# Fitting a minibinder to the Mop domain of ModC

An exposed β-strand edge poses a double chemical problem: a binder must satisfy its backbone hydrogen bonds while accommodating the oily and charged side chains around it. Here that edge belonged to the Mop domain of ModC, the molybdenum import ATP-binding protein of *Rhodospirillum rubrum*.

Target sequence: MVSVQNILAATILAIGEPEDGRLSVDLDAGPPGGPPCRLWASITARARHDLGLVPGLRVHALIKAMSLLRDE

Starting 92-residue minibinder: RLSEEEIIRKVLERFKENGIDVELFENMEVDLREGIFHFFLPDEEEGRHNVAIDFDKGAMDFNVLVSSDKMSEKAKEILMKAVNIIMEVISQ

A model of the two together, with the target as the first chain:
């Protein structure tokens, strides 16, 4: 089961202004009450709208590149 | 070069081959110009989840976001299978 642990629960910390149809999303995927784990994603304004993303929202995120590294 | 319609067809075909019940998926769509693949993921425990795969930066650097606080373990397994299949099809 290589993949399930790569789906991270996260809180949206901030969403940047759209520029050329895209925006940044700052995330904290750290455990509640533990050290923060800051991540950034670039998404389209359409994805933000379709998913209803706002600061404070709890989401799940999949980070493809991080799955190979596994906090070792 | 696959069209958007061909991508959807191949994805659904691959879902069937991997035991994913395609009848439960809704609103599956891809926009190759914007680099977005969008669908609702079924979850018997928590209700369906709104999923976006953003591959605008390339198939090697994609992001998946799900606008849900809770997901069942089964839904997480299905999501991983679905994402892997989708990105394989898009990368061809």
């Amino acid at each position: 089961m290589v993949s399930v642990q790569n789906i991270l629960a996260a809180t949206i910390l901030a969403i940047g202004e759209p520029e050329d149809g895209r925006l940044s999303v700052d995330l904290d995927a750290g455990p509640p009450g533990g050290p923060p784990c800051r991540l950034w994603a670039s998404i389209t304004a359409r994805a933000r709208h379709d998913l209803g993303l706002v600061p404070g929202l709890r989401v799940h995120a999949l980070i493809k590149a991080m799955s190979l590294l596994r906090d070792e | 070069r696959l069209s958007e319609e061909e991508i959807i067809r191949k994805v659904l075909e691959r879902f069937k081959e991997n035991g994913i019940d395609v009848e439960l998926f809704e609103n599956m769509e891809v926009d190759l110009r914007e680099g977005i693949f969008h669908f609702f993921l079924p979850d018997e425990e928590e209700g369906r989840h709104n999923v976006a795969i953003d591959f605008d930066k390339g198939a090697m650097d994609f992001n998946v976001l799900v606008s849900s606080d809770k997901m069942s373990e089964k839904a997480k397994e299905i999501l991983m299978k679905a994402v892997n299949i989708i990105m394989e099809v898009i990368s061809q």

All structures and binding effects described here were computed, not measured.

Initially, the binder's fourth strand paired with target His60 and Leu62, its second helix lay against target Ile7, and its acidic side chains faced target Arg22, Arg46 and Arg58. Each variant was made from the template, meaning the best design so far. Residues belong to the binder unless labelled as the target's.

## Variant 1

Relative to the template, Val30→Leu/Asn63→Lys/Asp69→Glu/Met80→Leu made the predicted interaction neither stronger nor weaker. On the second helix, Leu80 kept methionine's contacts and also reached target Val2, Ser3 and Val4. Glu69 preserved the salt bridge to target Arg58, and Leu30 stayed outside the interface. Lys63, however, brought positive charge near target Arg22, which lost its bridge to Asp56. Gains and losses may have cancelled, and the template was retained.

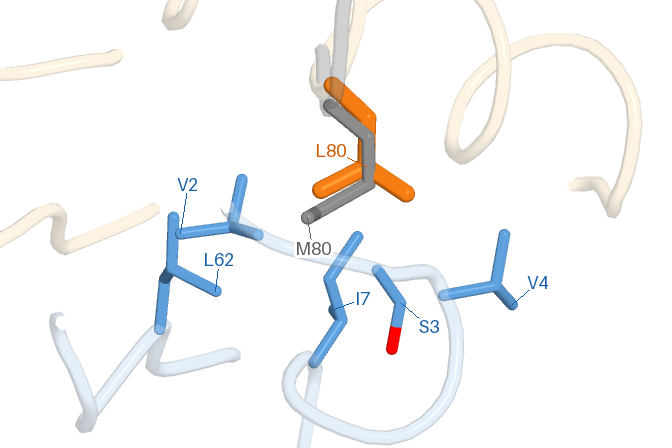
Met80→Leu beside target Val2, Ser3, Val4, Ile7 and Leu62, with the old side chain gray, the new one orange and target residues blue. Only one of the repeated predictions is pictured each time, with dashes for its possible hydrogen bonds; a bond that most other predictions lack is treated as absent in the text.

## Variant 2

The Glu34→Asp variant's engagement with the target was predicted to intensify. The loop glutamate had only grazed target Thr44 and Arg46, whereas aspartate, one methylene shorter, formed a salt bridge with that arginine. Better charge placement plausibly outweighed the loss of Asp56's bridge to target Arg22. This variant became the template.

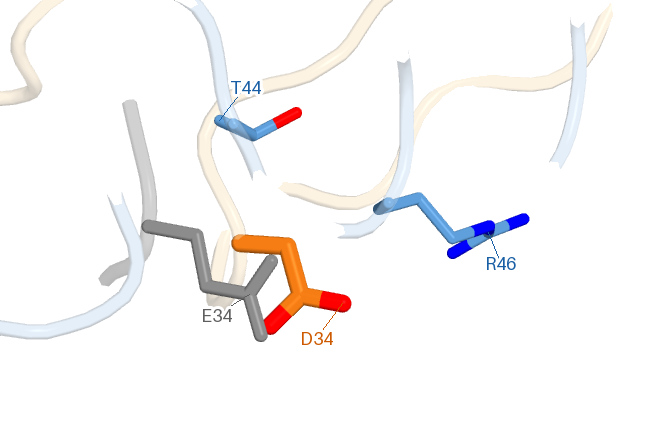
Glu34→Asp beside target Thr44 and Arg46.

## Variant 3

In the model, Phe62→Leu/Asn63→Leu/Asp69→Glu/Val83→Ile left the binder worse at binding. On the fourth strand, Leu63 touched target Ala41 and Ile43 but lacked asparagine's hydrogen bond to the backbone of target Ser42. Position 62 traded packing against target Lys64 for a backbone hydrogen bond, Ile83 scarcely reached target Leu62, and Glu69 kept its salt bridge. No single substitution could be blamed.

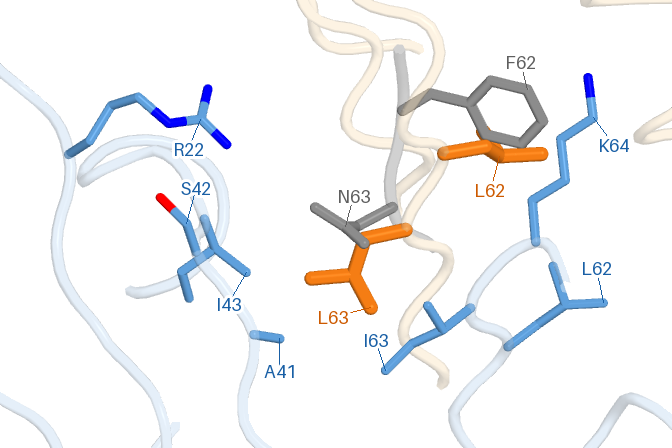
Asn63→Leu and Phe62→Leu near target Ala41, Ser42, Ile43, Leu62 and Lys64.

## Variant 4

For Phe15→Leu/Glu29→Ser/Met60→Lys/Ser67→Asn, predicted affinity was similar to the template's. Ser29 gave up the first-strand glutamate's salt bridge to target Arg46, while Asn67 gained a hydrogen bond to the backbone of target Leu51. Neither Leu15 nor Lys60 held a lasting target contact. None was carried forward.

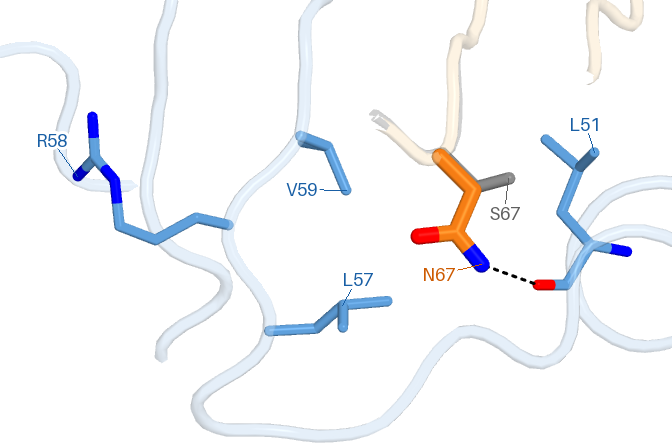
Ser67→Asn near target Leu51, Leu57, Arg58 and Val59.

## Variant 5

The net result of Asn63→Trp was poorer predicted binding. The indole rested against target Trp40, Ala41 and Ile63, but the hydrogen bond to target Ser42 disappeared. Added nonpolar surface apparently did not compensate, suggesting that this strand position was ill suited to a bulky ring.

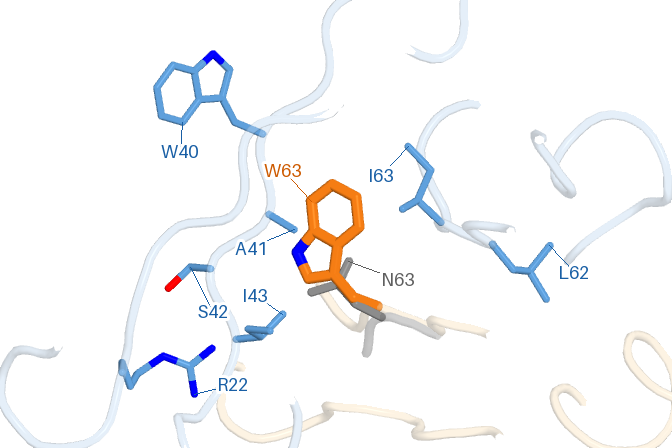
Asn63→Trp among target Trp40, Ala41, Ser42 and Ile63.

## Variant 6

Compared with the template, Asp34→Glu/Ile36→Asp/Met60→Val/Asn63→Leu weakened the computed interaction. Restoring Glu34 removed that position's salt bridge to target Arg46, and Leu63 again forfeited the bond to target Ser42. On the second strand, Asp36 hydrogen-bonded to target Thr44 but lost isoleucine's contact with target Ala47. Val60 added a backbone hydrogen bond to target Lys64. Undoing the earlier gain at position 34 probably contributed.

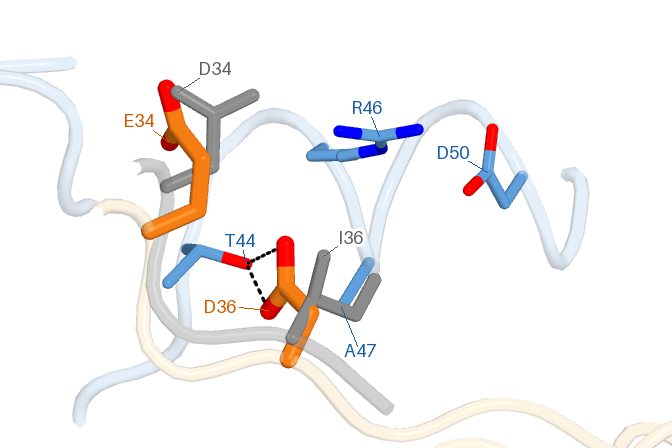
Ile36→Asp and Asp34→Glu near target Thr44, Arg46, Ala47 and Asp50.

## Variant 7

The Val66→Met variant's predicted engagement faded sharply. Both residues paired with the backbone of target His60 and packed against it, so the local contacts did not explain the drop. Elsewhere, Asn63 lost its bond to target Ser42, and Val83 left target Leu62. β-Branched valine favors strand geometry, and the longer, flexible methionine may have unsettled the fourth strand.

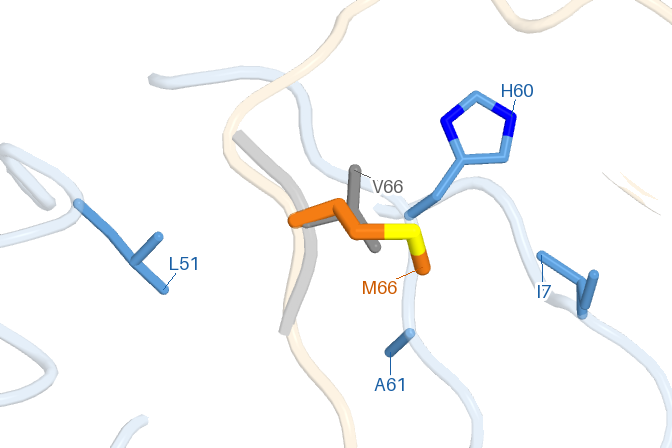
Val66→Met near target Ile7, Leu51, His60 and Ala61.

## Variant 8

As modelled, Asp61→Lys/Ser67→Arg/Met80→Ile/Val83→Phe left the binder far worse at binding. Charge reversal at loop position 61 replaced a salt bridge to target Lys64 with one to target Glu72. Arg67 reached target Leu57 and the backbone of target Leu51, while both helix positions kept their partners. Adding positive charge against an arginine-rich site may have been costly, although this was not isolated.

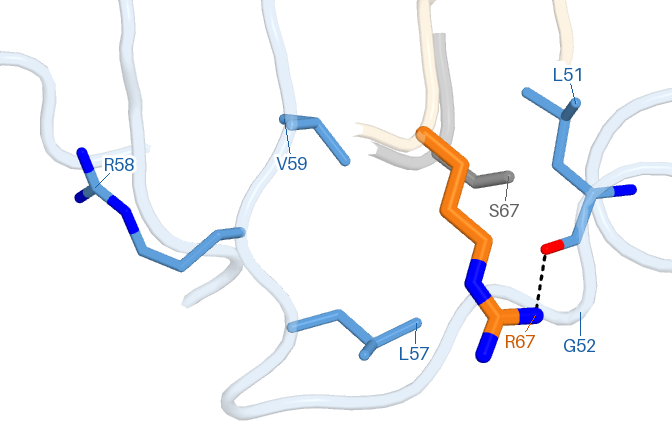
Ser67→Arg near target Leu51, Leu57 and Arg58.

## Variant 9

With Asp61→Trp, predicted affinity was far lower than the template's. Tryptophan lay against target Arg22 and Ser42, abandoning aspartate's salt bridge to target Lys64. At the strand's other end, Asp69 also lost its bridge to target Arg58. Together with variant 8, this suggested that a small acidic residue at position 61 helped seat the strand.

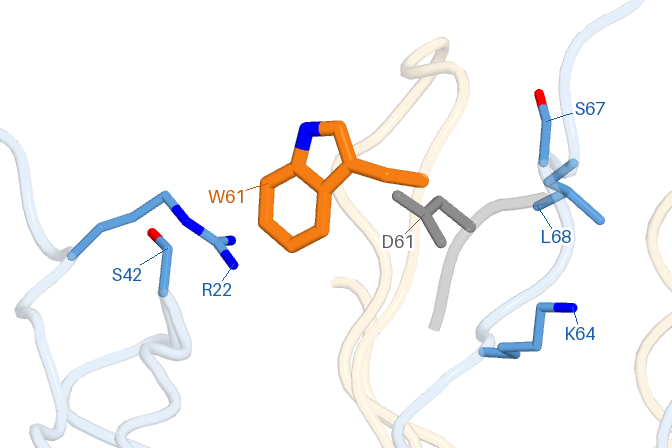
Asp61→Trp near target Arg22, Ser42 and Lys64.

## Variant 10

On balance, Asp69→Gln gave poorer computed binding. The neutral amide still lay against target Arg58 but could not form a salt bridge. Glutamate had preserved that bridge in variants 1 and 3, so lost charge seemed a likelier cause than added length, although contacts also shifted elsewhere.

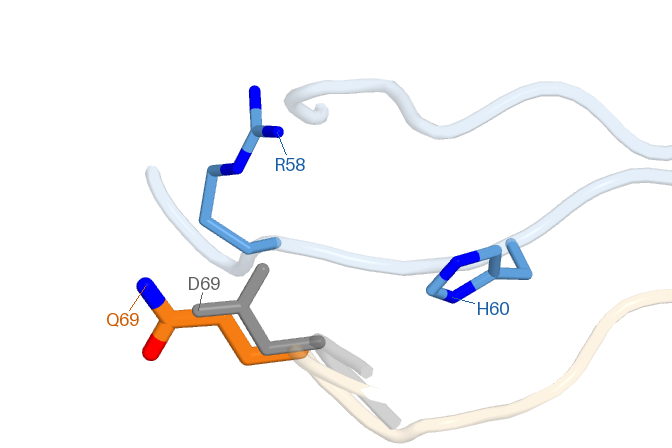
Asp69→Gln beside target Arg58 and His60.

## Variant 11

Relative to the template, Asp54→Glu/Met60→Asn/Phe62→Tyr/Val83→Phe left the predicted interaction about as strong. On the third strand, Glu54 kept the hydrogen bonds to target Thr44 and bridged to target Arg22. Tyr62 added a backbone hydrogen bond to target Lys64, Phe83 still met target Leu62, and Asn60 had no stable partner. Losses, including Asp31's bridge to target Arg46, may have offset the gains. The template stood.

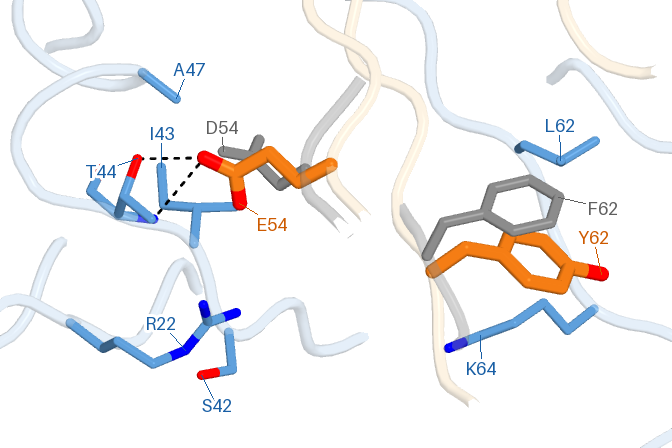
Asp54→Glu and Phe62→Tyr near target Arg22, Thr44, Leu62 and Lys64.

## Variant 12

The Ser67→Asn variant's engagement was predicted to remain steady. In the loop after the fourth strand, packing against target Leu51 gave way to a hydrogen bond with its backbone. Such bonds often yield little because they replace bonds to water, which may explain the tie. Ser67 was retained.

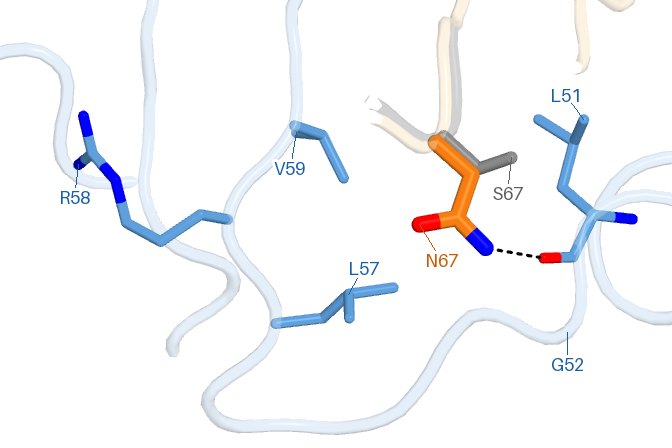
Ser67→Asn beside target Leu51, Gly52 and Leu57.

## Variant 13

In the model, Glu29→Ser probably left the binder worse at binding. Short, neutral serine lost the salt bridge to target Arg46, a plausible cost despite new bridges from Asp54 and Asp56 to target Arg22. The same substitution had been tolerated in variant 4, so any penalty seemed to depend on context.

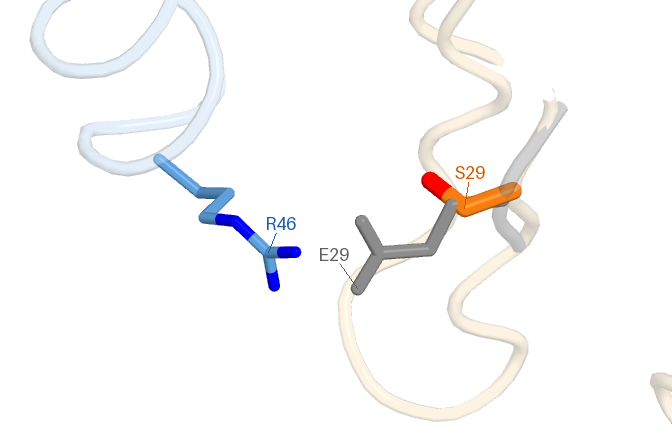
Glu29→Ser near target Arg46.

## Variant 14

For His38→Tyr, computed affinity was probably lower than the template's. The second-strand histidine had merely brushed target Leu51, whereas tyrosine packed and hydrogen-bonded with target Arg46 and Asp50. Meanwhile, Asn50 lost its bond to the backbone of target Asp50. The larger ring may have disturbed an existing polar network.

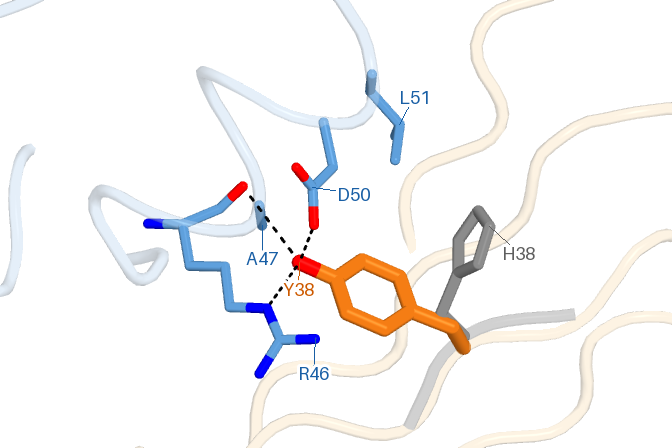
His38→Tyr beside target Arg46, Ala47, Asp50 and Leu51.

## Variant 15

The result of Met71→Ala was much poorer predicted binding. The loop methionine had rested against target His60, a contact that alanine's methyl group would hardly reach. No reliable bound arrangement emerged, so new contacts could not be assessed. The long side chain presumably anchored this end of the interface or supported the loop.

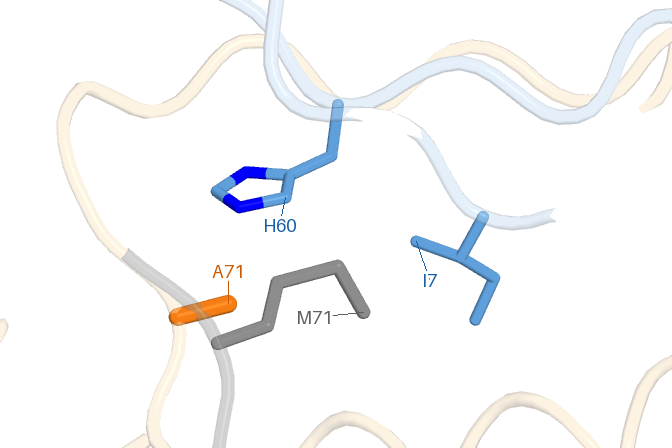
Met71→Ala near target Ile7 and His60.

## Variant 16

Compared with the template, Met60→Glu strengthened the predicted interaction. Methionine had only skimmed target Lys64, and glutamate made no persistent contact, so direct interactions did not explain the gain. Backbone hydrogen bonds appeared from Asp34 and Phe55 to target Arg22, perhaps reflecting a shift in the nearby loops. This variant, carrying Asp34 and Glu60, became the template.

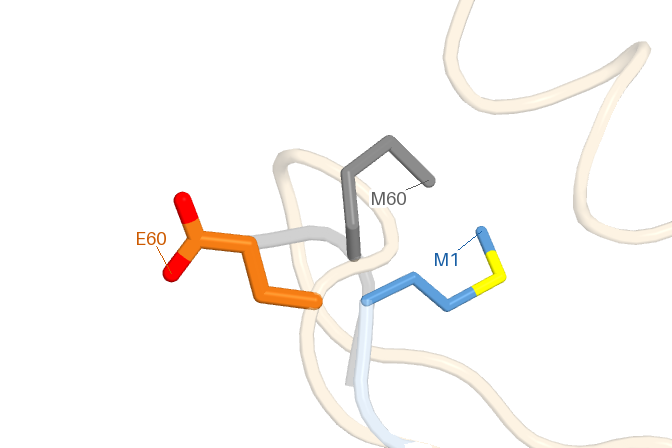
Met60→Glu shown with target Met1.

## Variant 17

The Lys57→Leu/Asn63→Thr/Ser67→Asn/Met80→Ile variant's modelled engagement held steady. Thr63 lost the bond to target Ser42 and touched that strand only lightly, while Asn67 bonded to the backbone of target Leu51. Ile80 kept target Gln5 and Ile7 as neighbors but released target Leu62, and Leu57 made no lasting contact. The template was unchanged.

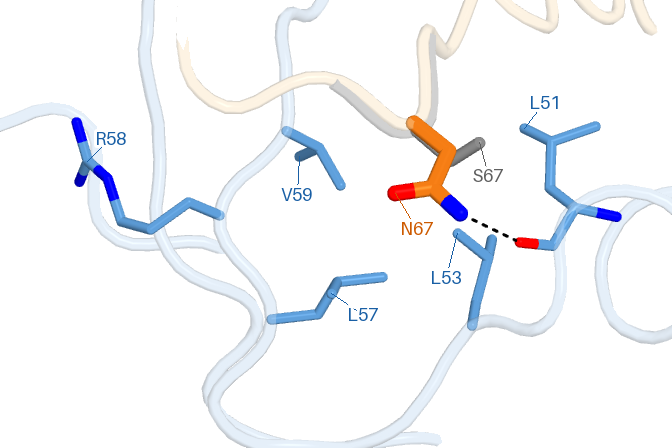
Ser67→Asn near target Leu51, Leu53 and Leu57.

## Variant 18

As modelled, Arg1→Ser/Phe15→Leu/Glu60→Lys/Asn63→Thr left the binder better at binding. Thr63 exchanged the bond to target Ser42 for packing against target Ile43 while still touching target Ala41. Lys60 grazed target Lys64, Met66 and Ser67, and Phe62 regained contact with target Lys64. Ser1 and Leu15 lay outside the interface. Threonine's preference for strands may have helped, but it had brought no net gain in variant 17, so credit belonged to the combination. All four substitutions entered the template.

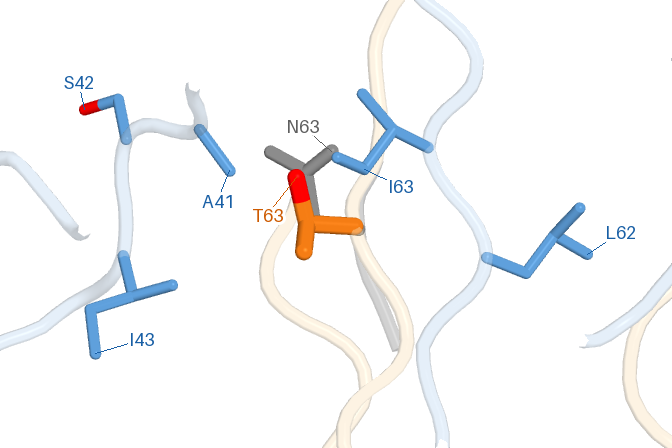
Asn63→Thr beside target Ala41, Ser42 and Ile43.

## Variant 19

With Ala52→Val/Phe55→Tyr/Thr63→Asn/Lys76→Asn, predicted affinity was lower than the template's. Asn63 recovered the bond to target Ser42 but lost packing against target Ala41 and Ile43. Tyr55 met target Leu69 and gave up the backbone bond to target Arg22, while the shorter Asn76 scarcely reached target Ile7. Val52 kept alanine's partners, and Glu29 lost its bridge to target Arg46. Any of these losses could have contributed.

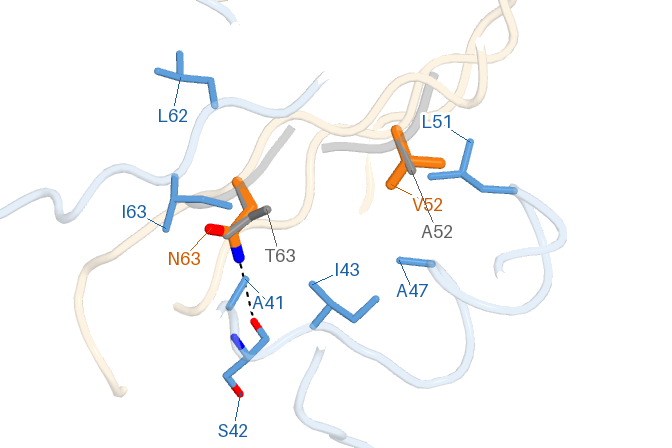
Thr63→Asn and Ala52→Val near target Ala41, Ser42, Ile43, Ala47 and Leu51.

## The final design and what the predictions favor

Variant 18 was the best design, with far better predicted binding than the start and a confidently modelled interface. It carried Arg1→Ser/Phe15→Leu/Glu34→Asp/Met60→Lys/Asn63→Thr.

Final sequence: SLSEEEIIRKVLERLKENGIDVELFENMEVDLRDGIFHFFLPDEEEGRHNVAIDFDKGAKDFTVLVSSDKMSEKAKEILMKAVNIIMEVISQ

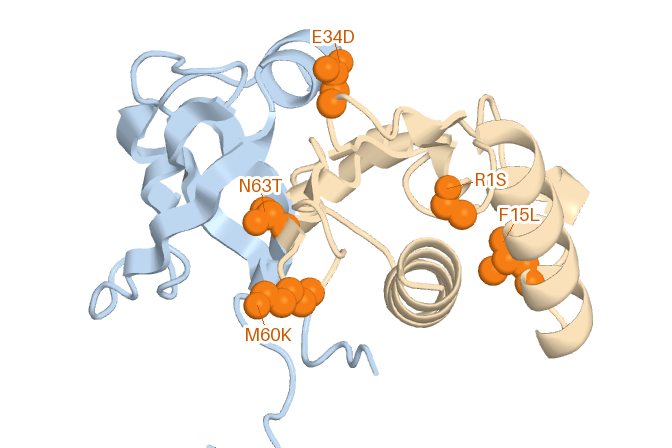
The final complex, with the target pale blue, the binder pale orange and side chains that differ from the start as orange spheres.

The predictions favored a binder that extended the target's sheet, with Phe62, Val64 and Val66 pairing with the backbone of target Lys64, Leu62 and His60. Compact side chains suited positions 63 and 66. Nonpolar packing surrounded this seam: Met71 against target His60, Leu65 against target Ile43 and Ala61, Ile36 and Ala52 against the target helix, and the long chain of Lys76 against target Ile7.

Acidic residues were favored around the rim, where Glu29 and Asp31 met target Arg46, Asp69 met target Arg58, and Asp54 hydrogen-bonded to target Thr44. Aspartate was also preferred at positions 34 and 61, although neither kept a steady salt bridge in the final model. Position 60 followed no simple charge rule.

The changes to avoid, by these predictions, were methionine at 66, truncation at 71, tryptophan at 61 or 63 and loss of charge at 69, and probably also serine at 29 and tyrosine at 38.